# Substitutions in an antibody Fv against GerE

The target was the spore germination protein GerE, from the Terrabacteria group.

Target sequence: MHINNYRDNVGHMKKLLTNREKEIFELLVQNRDTDQIAALLNISSKTVRNHISNVIQKLGVKGRSQALLELIKMQAINL

Starting heavy (HC) and light (LC) chains, each numbered sequentially: VH: EVQLVESGGGLVQPGGSLRLSCAASGFTFSDHFMNWVRQAPGKGLEWVGQILSKDNSYTTHYAESVKGRFTISRDDSKNSLYLQMNSLKTEDTAVYYCARGDPGVSGGMDYWGQGTTVTVSS VL: DIVMTQTPLSLSVTPGQPASISCKSSQSSNPRLFRRFVNWVLQKPGQSPQRLIYEASKRASGVPDRFSGSGSGTDFTLKISRVEAEDVGVYYCMQSFEGLTFGQGTKLEIK

Folding the sequences together gives this model.
């Protein structure tokens, strides 16, 4: 079971990760680096880094390694 | 209107070289990854390679069948994509298309040129 | 390399009838993610290829809603709900998850 939703103040289901954020972190789990992910998704490496930064901020963790660990624990991304 | 126009095709002997060009207009060329795709007579499509944007350091990738023989380059100031083909083989006989990457869309090529024909024959 | 295998390789259809083309990948390490890198391309007679479907199921701009893509894991399908004369050509699936490879193509003809 994948947990990628939470409820907001009015009870509406909200995604923790956007579809793009989920894609990027699933590729990171596949041992793809930022440049490889950029090539695969047809976007700049800067854009990939910005998405990673947004997830780090959402989770309130120190870096991408900790973000990956938290997302795996929460079953928010596929392995 | 988006346009991609390939040129430089022709007849060449095995072991020879050719340089193909693709002139782009109607869009911001520098924002797009660019691809070469070929099609041998009566056969299917075969990806040749790609070149990424400036923000991706113009990184190139190639199909195994052309590695070491073909070189993809681009000149963003001229809105142009190039394919340098060396050590040509009869198996390289094909129509060569340039194809535009679709920014933000995984793996897609959303516009294709009309193609230029390369014939490698004795 | 990931091999994309299409069936059938040739298809002859009466106008107004449905058509279905299968594309199977040889391997995927992340079945859910892989579908995001699957495209369908049509090459009409005497024309350059054109994108039909991207991310397995999304129609490209200007593609009629009689075309639909589906699938996950290793199995992908392109369906045409009612074939029209302008649908003749060769249909290719392709993947861009590891390198970029096309299926062999499926030639669609009107019976």
């Amino acid at each position: 079971m994948h947990i990628n939703n939470y409820r907001d103040n009015v009870g509406h289901m909200k995604k923790l990760l956007t579809n793009r954020e989920k894609e990027i972190f699933e590729l990171l789990v596949q041992n793809r680096d930022t440049d490889q992910i950029a090539a695969l998704l047809n976007i700049s490496s800067k854009t990939v880094r910005n998405h990673i930064s947004n997830v780090i901020q959402k989770l309130g963790v120190k870096g991408r390694s900790q973000a990956l660990l938290e997302l795996i624990k929460m079953q928010a991304i596929n392995l | 209107e988006v346009q991609l126009v390939e040129s430089g095709g022709g007849l060449v002997q095995p072991g020879g070289s050719l340089r193909l060009s693709c002139a782009a207009s109607g869009f911001t060329f520098s924002d797009h990854f660019m691809n070469w795709v070929r099609q041998a007579p009566g056969k299917g499509l075969e990806w040749v390679g790609q070149i990424l944007s400036k923000d991706n350091s113009y990184t190139t990738h190639y199909a195994e069948s052309v590695k070491g023989r073909f070189t993809i380059s681009r000149d963003d100031s001229k809105n142009s994509l190039y394919l340098q083909m060396n050590s040509l083989k009869t198996e390289d006989t094909a129509v060569y298309y340039c194809a535009r990457g679709d920014p933000g869309v995984s793996g897609g090529m959303d516009y294709w040129g009309q193609g230029t024909t390369v014939t490698v024959s004795s | 390399d990931i091999v994309m295998t299409q069936t059938p390789l040739s298809l002859s259809v009466t106008p107004g009838q449905p058509a279905s083309i299968s594309c199977k990948s040889s391997q995927s390490s992340n079945p859910r993610l892989f579908r995001r890198f699957v495209n369908w391309v049509l090459q009409k007679p005497g024309q350059s290829p054109q994108r039909l479907i991207y991310e397995a199921s999304k129609r490209a701009s200007g593609v009629p809603d009689r075309f639909s893509g589906s699938g996950s894991g290793t199995d992908f399908t392109l369906k045409i709900s009612r074939v029209e004369a302008e649908d003749v050509g060769v249909y290719y699936c392709m993947q861009s998850f590891e390198g970029l490879t096309f299926g062999q193509g499926t030639k669609l003809e009107i019976k």

All structures and outcomes came from comparing predicted interfaces, and none was measured.

## The heavy-chain loops and CDR-L1

Step 1 combined HC Phe33→Met in CDR-H1 with LC Arg32→His in CDR-L1, and was predicted to bind worse than the starting design. Neither antibody could be placed reliably on GerE, so no contacts explained the difference.

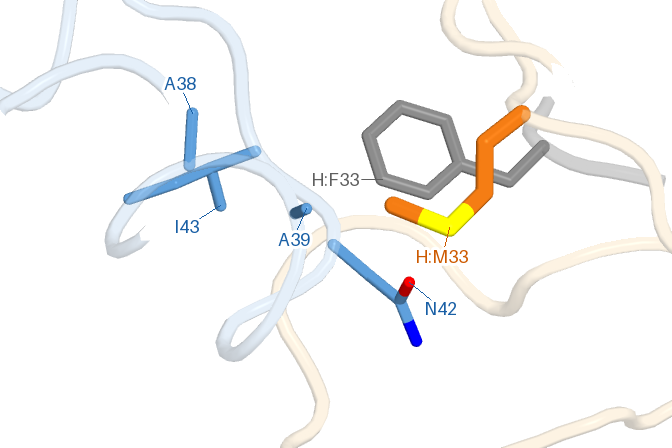
HC Phe33→Met near target Ala38, Ala39, Asn42 and Ile43, with the old side chain in gray, the new one in orange and target residues in blue. Each close-up shows one of several predicted models, with close polar atoms joined by dashes; the discussion ignores those that don't recur across predictions.

Step 2, HC Pro103→Phe in CDR-H3, was computed to be unfavorable. It exchanged a backbone-restraining ring for a large aromatic group, but the binding mode remained uncertain and the cause unknown.

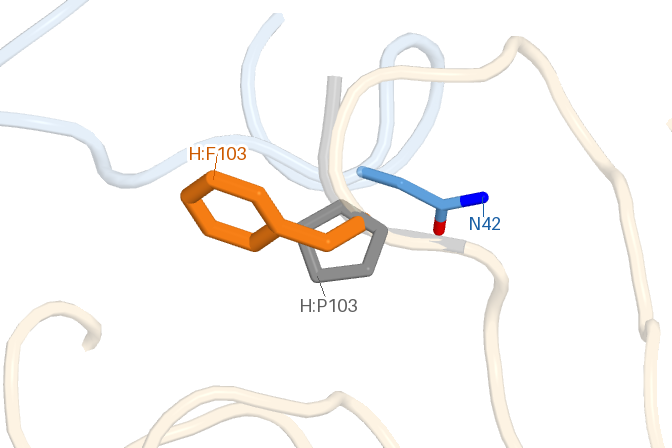
HC Pro103→Phe beside target Asn42.

In step 3, HC Val105→Ala in CDR-H3 came out behind in the prediction. The shorter side chain offered less nonpolar surface, though there was still no dependable complex to interpret. The starting sequence remained the working design.

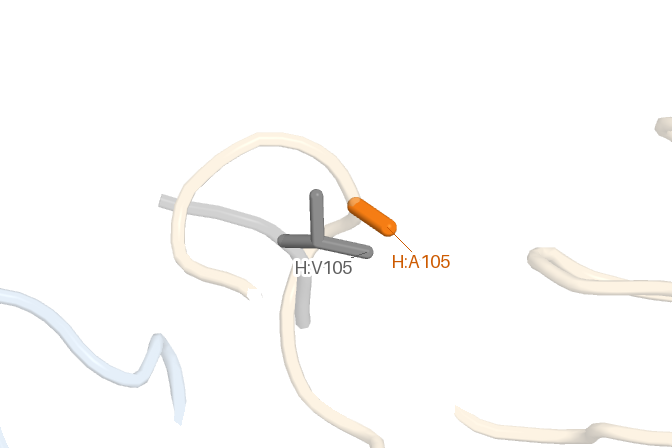
HC Val105→Ala, with no target residue near enough to be drawn.

Step 4 paired HC Asp102→Glu in CDR-H3 with LC Arg32→Glu, and was predicted to bind better. The antibody now took a defined position, in which the backbone of HC Glu102 hydrogen-bonded to target Asn42, while LC Glu32 had no consistent partner. The longer acid may have altered the shape of CDR-H3, or the charge reversal may have suited CDR-L1, but their effects could not be separated. Both entered the working design.

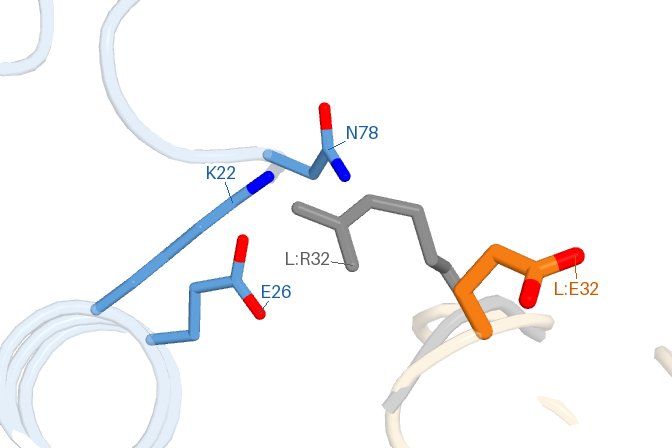
LC Arg32→Glu with target Lys22, Glu26 and Asn78.

HC Val105→Thr, in step 5, was expected to hurt. The valine had grazed target Leu41 and Asn42, and with threonine the placement became uncertain again. Because the two side chains have nearly the same shape, the result suggested that a hydroxyl was a poor replacement for a methyl group here.

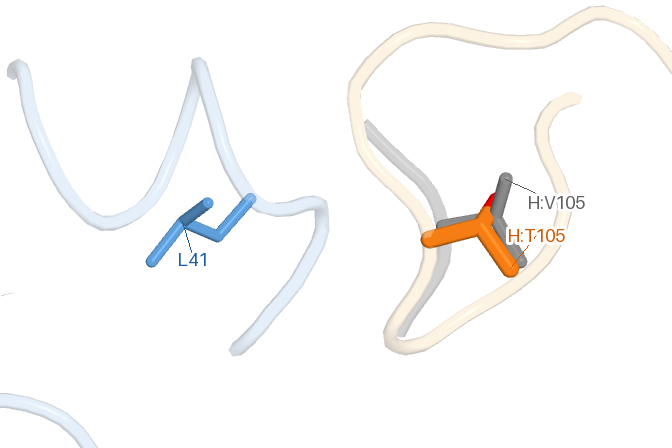
HC Val105→Thr next to target Leu41.

Step 6 made HC Asn56→Arg in CDR-H2 and came out far behind. The asparagine had hydrogen-bonded to the backbone of target Ile43, whereas the arginine variant had no reliable binding mode. A short amide can meet a main chain at close range, and a long, charged side chain probably could not reproduce that geometry.

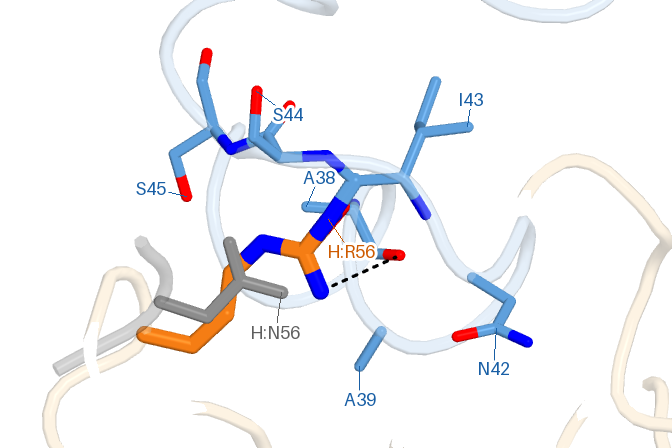
HC Asn56→Arg near target Asn42, Ile43, Ser44 and Ser45.

## CDR-H3 and the light-chain loops

In step 7, LC Phe37→Thr in CDR-L1 was computed to be unfavorable. The phenyl ring had rested against target Leu27, Leu40 and Leu41, and without it the antibody had no well-defined position. Threonine was likely too small and polar to cover this leucine patch.

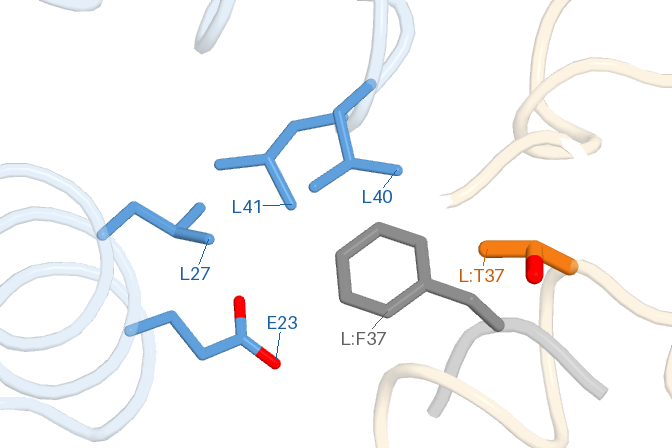
LC Phe37→Thr with target Glu23, Leu27, Leu40 and Leu41.

Step 8 joined HC Ser106→Arg in CDR-H3 to LC Phe97→Leu in CDR-L3, and was predicted to bind much worse. The serine had lightly contacted target Glu23, Leu40 and Leu41. LC Phe97 had lain against target Arg32 and hydrogen-bonded to it through its own backbone. The variant could not be placed with confidence. A bulky charge beside the leucines, the loss of an aromatic face against the target arginine, or both could have been responsible.

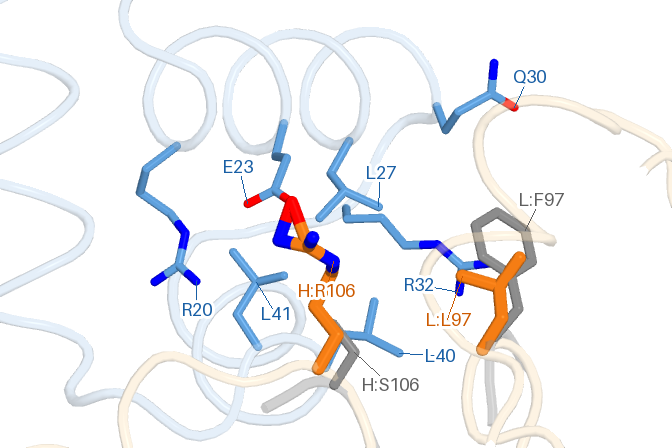
HC Ser106→Arg and LC Phe97→Leu among target Glu23, Leu27, Arg32, Leu40 and Leu41.

With HC Ser106→Pro, step 9 came out ahead in the prediction. Where serine had only skimmed the surface, proline packed against target Leu41, although a main-chain hydrogen bond between HC Gly107 and target Leu40 disappeared. The nonpolar ring suited a leucine neighbor and may also have stiffened the loop, apparently outweighing that loss. HC Pro106 was carried forward.

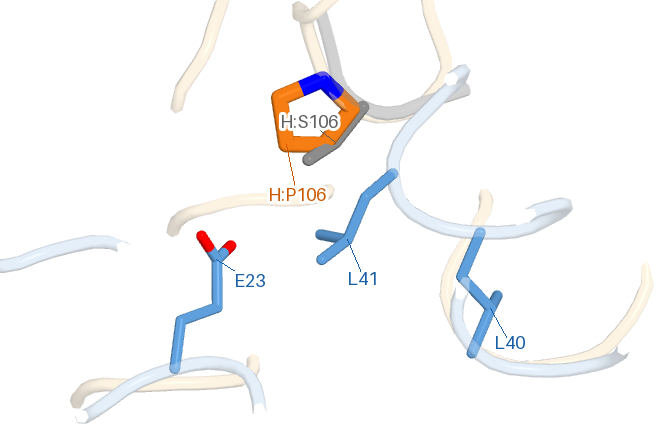
HC Ser106→Pro beside target Glu23, Leu40 and Leu41.

Step 10, HC Glu102→Asp with HC Pro106→Arg, was computed to be strongly unfavorable. The working design had a backbone hydrogen bond to target Asn42 and packing against target Leu41 at these positions, but the variant gave no trustworthy complex. Arginine at HC 106 had now appeared in two large setbacks, each time with another substitution, so its own share was unknown.

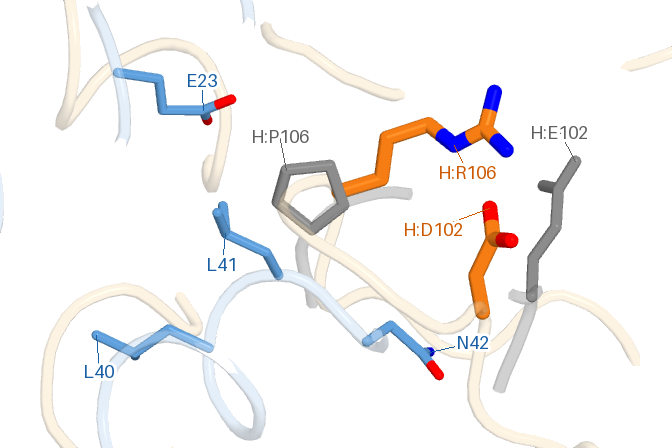
HC Pro106→Arg and HC Glu102→Asp, laid onto the earlier design's pose, with target Glu23, Leu40, Leu41 and Asn42.

LC Leu33→Arg in CDR-L1, step 11, was expected to hurt considerably. Leucine had packed against target Glu26 and Leu27, while arginine only brushed those residues and target Gln30 and Asn78. LC Phe37 also lost its packing against target Leu27, and LC Phe97 its backbone hydrogen bond to target Arg32. No salt bridge formed despite the nearby glutamate, which suggested that this site needed a snug nonpolar fit that also supported neighboring contacts.

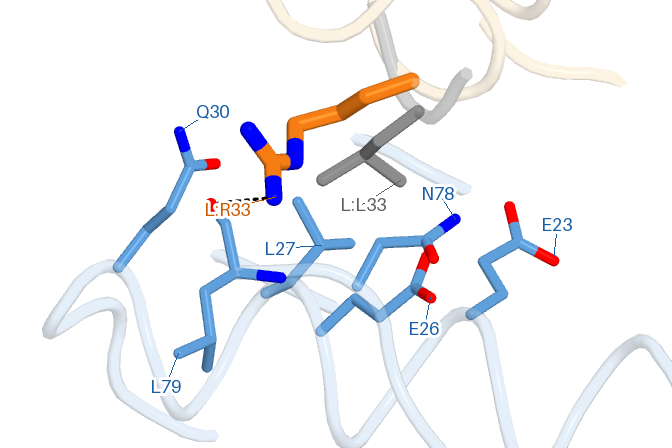
LC Leu33→Arg near target Glu26, Leu27, Gln30 and Asn78.

Step 12 combined LC Phe37→Leu with LC Glu98→Arg in CDR-L3, and came out far behind. LC Leu37 reached only target Leu40 within the leucine patch. LC Glu98 had been in marginal contact with target Arg32, and its replacement brought like charges together. Reduced coverage and repulsion were both plausible causes. New contacts elsewhere did not compensate: HC Asn56 packed against target Ser44 and hydrogen-bonded to target Ser45, and the HC Val105 backbone bonded to target Asn42.

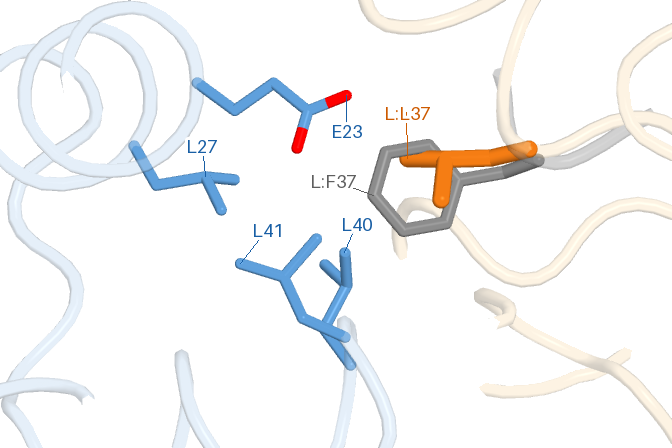
LC Phe37→Leu with target Glu23, Leu27, Leu40 and Leu41.

In step 13, the HC Val105→His variant was predicted to bind much worse. In place of valine's glancing contacts, histidine made a backbone hydrogen bond to target Asn42, and the main-chain bond between HC Gly107 and target Leu40 returned. However, HC Glu102 lost its bond to target Asn42. The larger, more polar ring seemed to have shifted CDR-H3 into a less suitable arrangement.

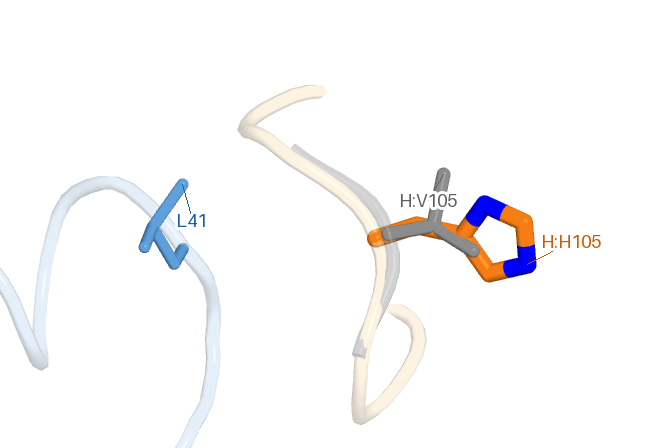
HC Val105→His next to target Leu41.

## Around the target's leucine patch

Step 14 introduced LC Asn30→His and LC Glu32→Tyr in CDR-L1, and the pair was computed to be unfavorable. The asparagine had hydrogen-bonded to the backbone of target Asn78 and rested against target Leu79; histidine instead bonded to and packed against target Gln30. Tyrosine lay against target Glu26, whereas the glutamate had just reached target Asn78. LC Glu98 gained a salt bridge with target Arg32, but LC Phe37 lost its packing against target Leu27. The new contacts were apparently worth less than the hold on the target's C-terminus and leucine patch.

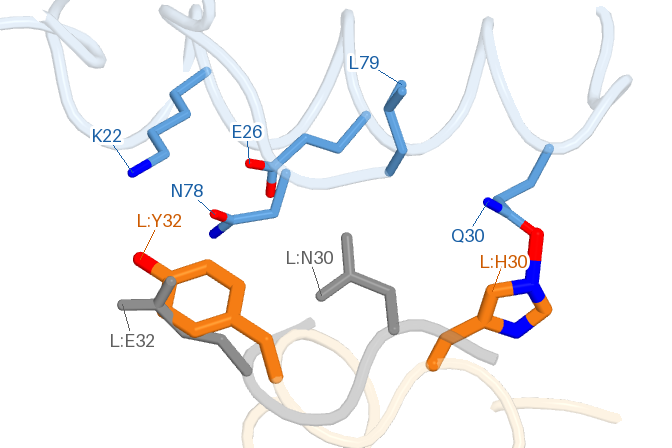
LC Asn30→His and LC Glu32→Tyr among target Glu26, Gln30, Asn78 and Leu79.

HC Pro103→Gln with HC Val105→Ile, in step 15, left predicted binding about unchanged. Glutamine, like proline, only grazed target Asn42. Isoleucine made a backbone hydrogen bond to that residue, and HC Phe33 gained packing against target Ala38. Set beside alanine, threonine and histidine, this was consistent with a preference for a branched, nonpolar side chain at HC 105, although the two substitutions could have offset each other. Neither was kept.

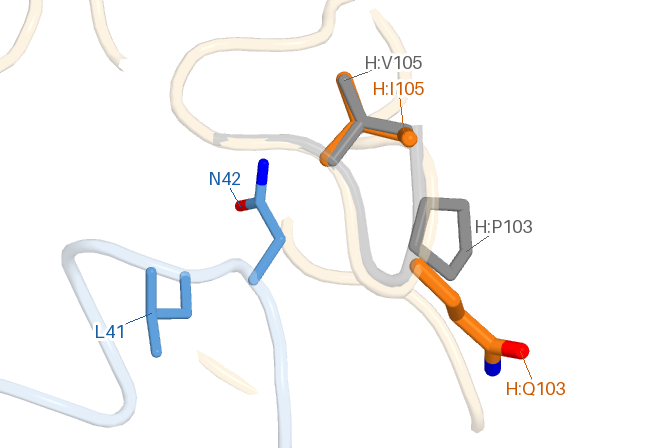
HC Val105→Ile and HC Pro103→Gln beside target Leu41 and Asn42.

Step 16, HC Asn56→Tyr with LC Glu32→His, was expected to hurt greatly. The replaced residues had supplied the hydrogen bond to the target Ile43 backbone and a faint contact with target Asn78, and the variant's position was uncertain. The result echoed step 6, where a larger residue also replaced HC Asn56, but the light-chain substitution may have contributed.

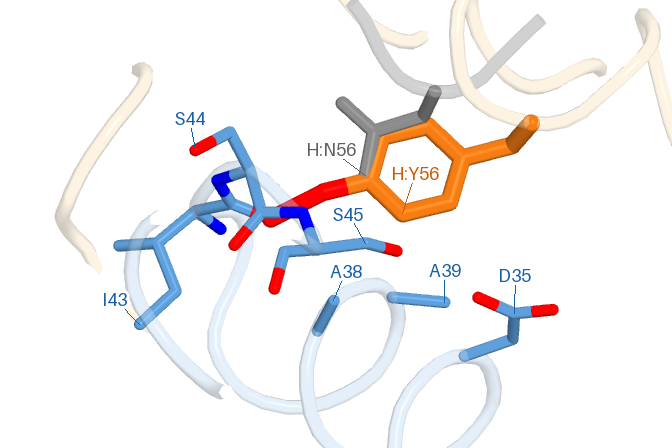
HC Asn56→Tyr near target Ala38, Ala39, Ile43, Ser44 and Ser45.

In step 17, HC Pro106→Thr and LC Leu33→Thr together came out far behind. Proline had packed against target Leu41, and leucine against target Glu26 and Leu27. With threonines at both sites, no dependable complex emerged. Small polar side chains probably matched these surfaces poorly, though the loss could not be assigned to either alone.

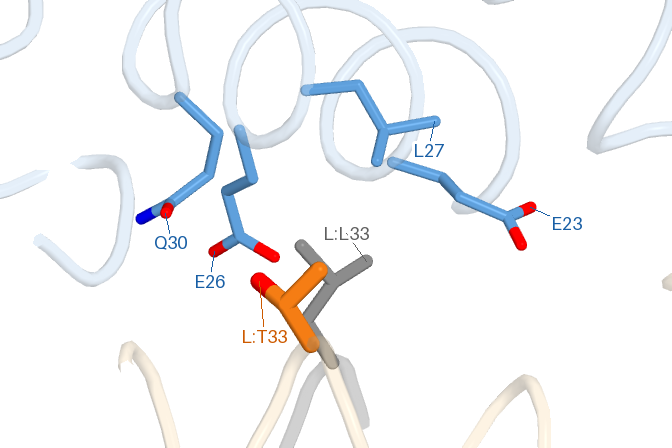
LC Leu33→Thr with target Glu23, Glu26, Leu27 and Gln30.

Step 18 made LC Glu98→Gln and was predicted to bind better. Both side chains made only slight contact with target Arg32, so the contacts did not explain the gain. Simple charge pairing would have favored the glutamate, yet the neutral amide was preferred, and it joined the working design.

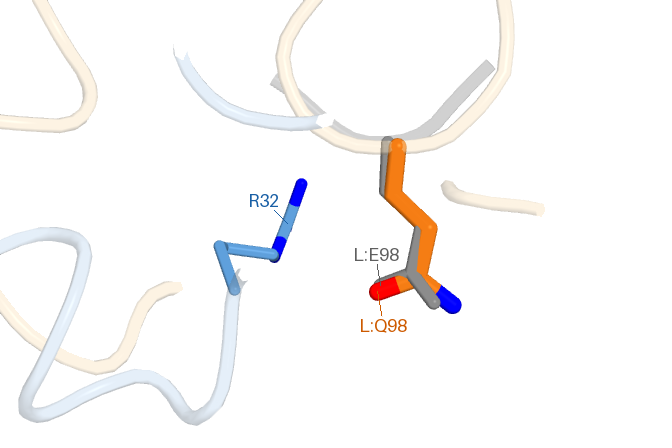
LC Glu98→Gln beside target Arg32.

## The whole interface

The best design was the one from step 18, carrying HC Asp102→Glu, HC Ser106→Pro, LC Arg32→Glu and LC Glu98→Gln. It was predicted to bind far better than the start, and its interface was modelled with confidence.

Final sequence: VH: EVQLVESGGGLVQPGGSLRLSCAASGFTFSDHFMNWVRQAPGKGLEWVGQILSKDNSYTTHYAESVKGRFTISRDDSKNSLYLQMNSLKTEDTAVYYCARGEPGVPGGMDYWGQGTTVTVSS VL: DIVMTQTPLSLSVTPGQPASISCKSSQSSNPELFRRFVNWVLQKPGQSPQRLIYEASKRASGVPDRFSGSGSGTDFTLKISRVEAEDVGVYYCMQSFQGLTFGQGTKLEIK

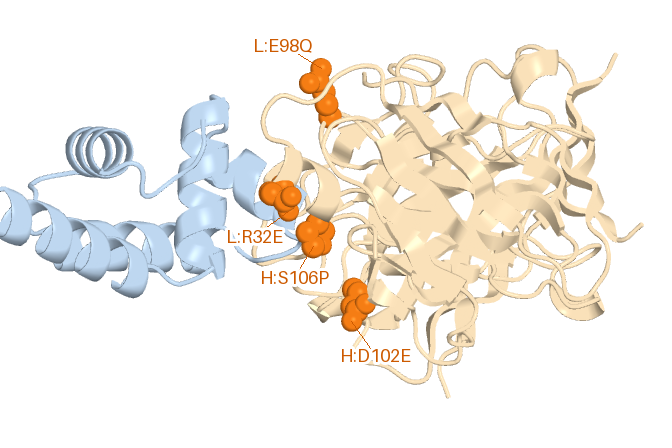
The final complex, with GerE in pale blue, the antibody in pale orange and the side chains that differ from the start as orange spheres.

The predictions favored nonpolar cover for the target's leucines. In the final complex, the aromatic LC Phe37 lay against target Leu40 and Leu41, and the aliphatic LC Leu33 against target Glu26 and Leu27. LC Phe97 covered target Leu27, Gln30 and Arg32, with its backbone bonded to that arginine. Near target Leu41, proline was preferred at HC 106 and valine, or possibly isoleucine, at HC 105. HC Phe33 and HC Leu52 added packing against target Ala39.

Around this core, the favored design used short polar side chains and main-chain hydrogen bonds. HC Asn56 held the backbone of target Ile43, LC Asn30 bonded to target Glu26 and the backbone of target Asn78, and LC Ser29 met target Gln30. The backbones of HC Glu102 and HC Gly104 engaged target Asn42, with the glycine also reaching target Arg20. LC Arg36, never varied, formed a salt bridge with target Glu23 while sitting near the like charge of target Arg20. Glutamates at HC 102 and LC 32 were favored as a pair, and a neutral amide at LC 98.

The predictions argued against bulky replacements for HC Asn56, polar or charged residues at the nonpolar sites, and smaller side chains at LC 37. Arginine at HC 106 or LC 98 also looked unsuitable, though only from paired substitutions. A new hydrogen bond or salt bridge was generally not expected to help when it came at the cost of established packing or of the CDR-H3 arrangement around target Asn42.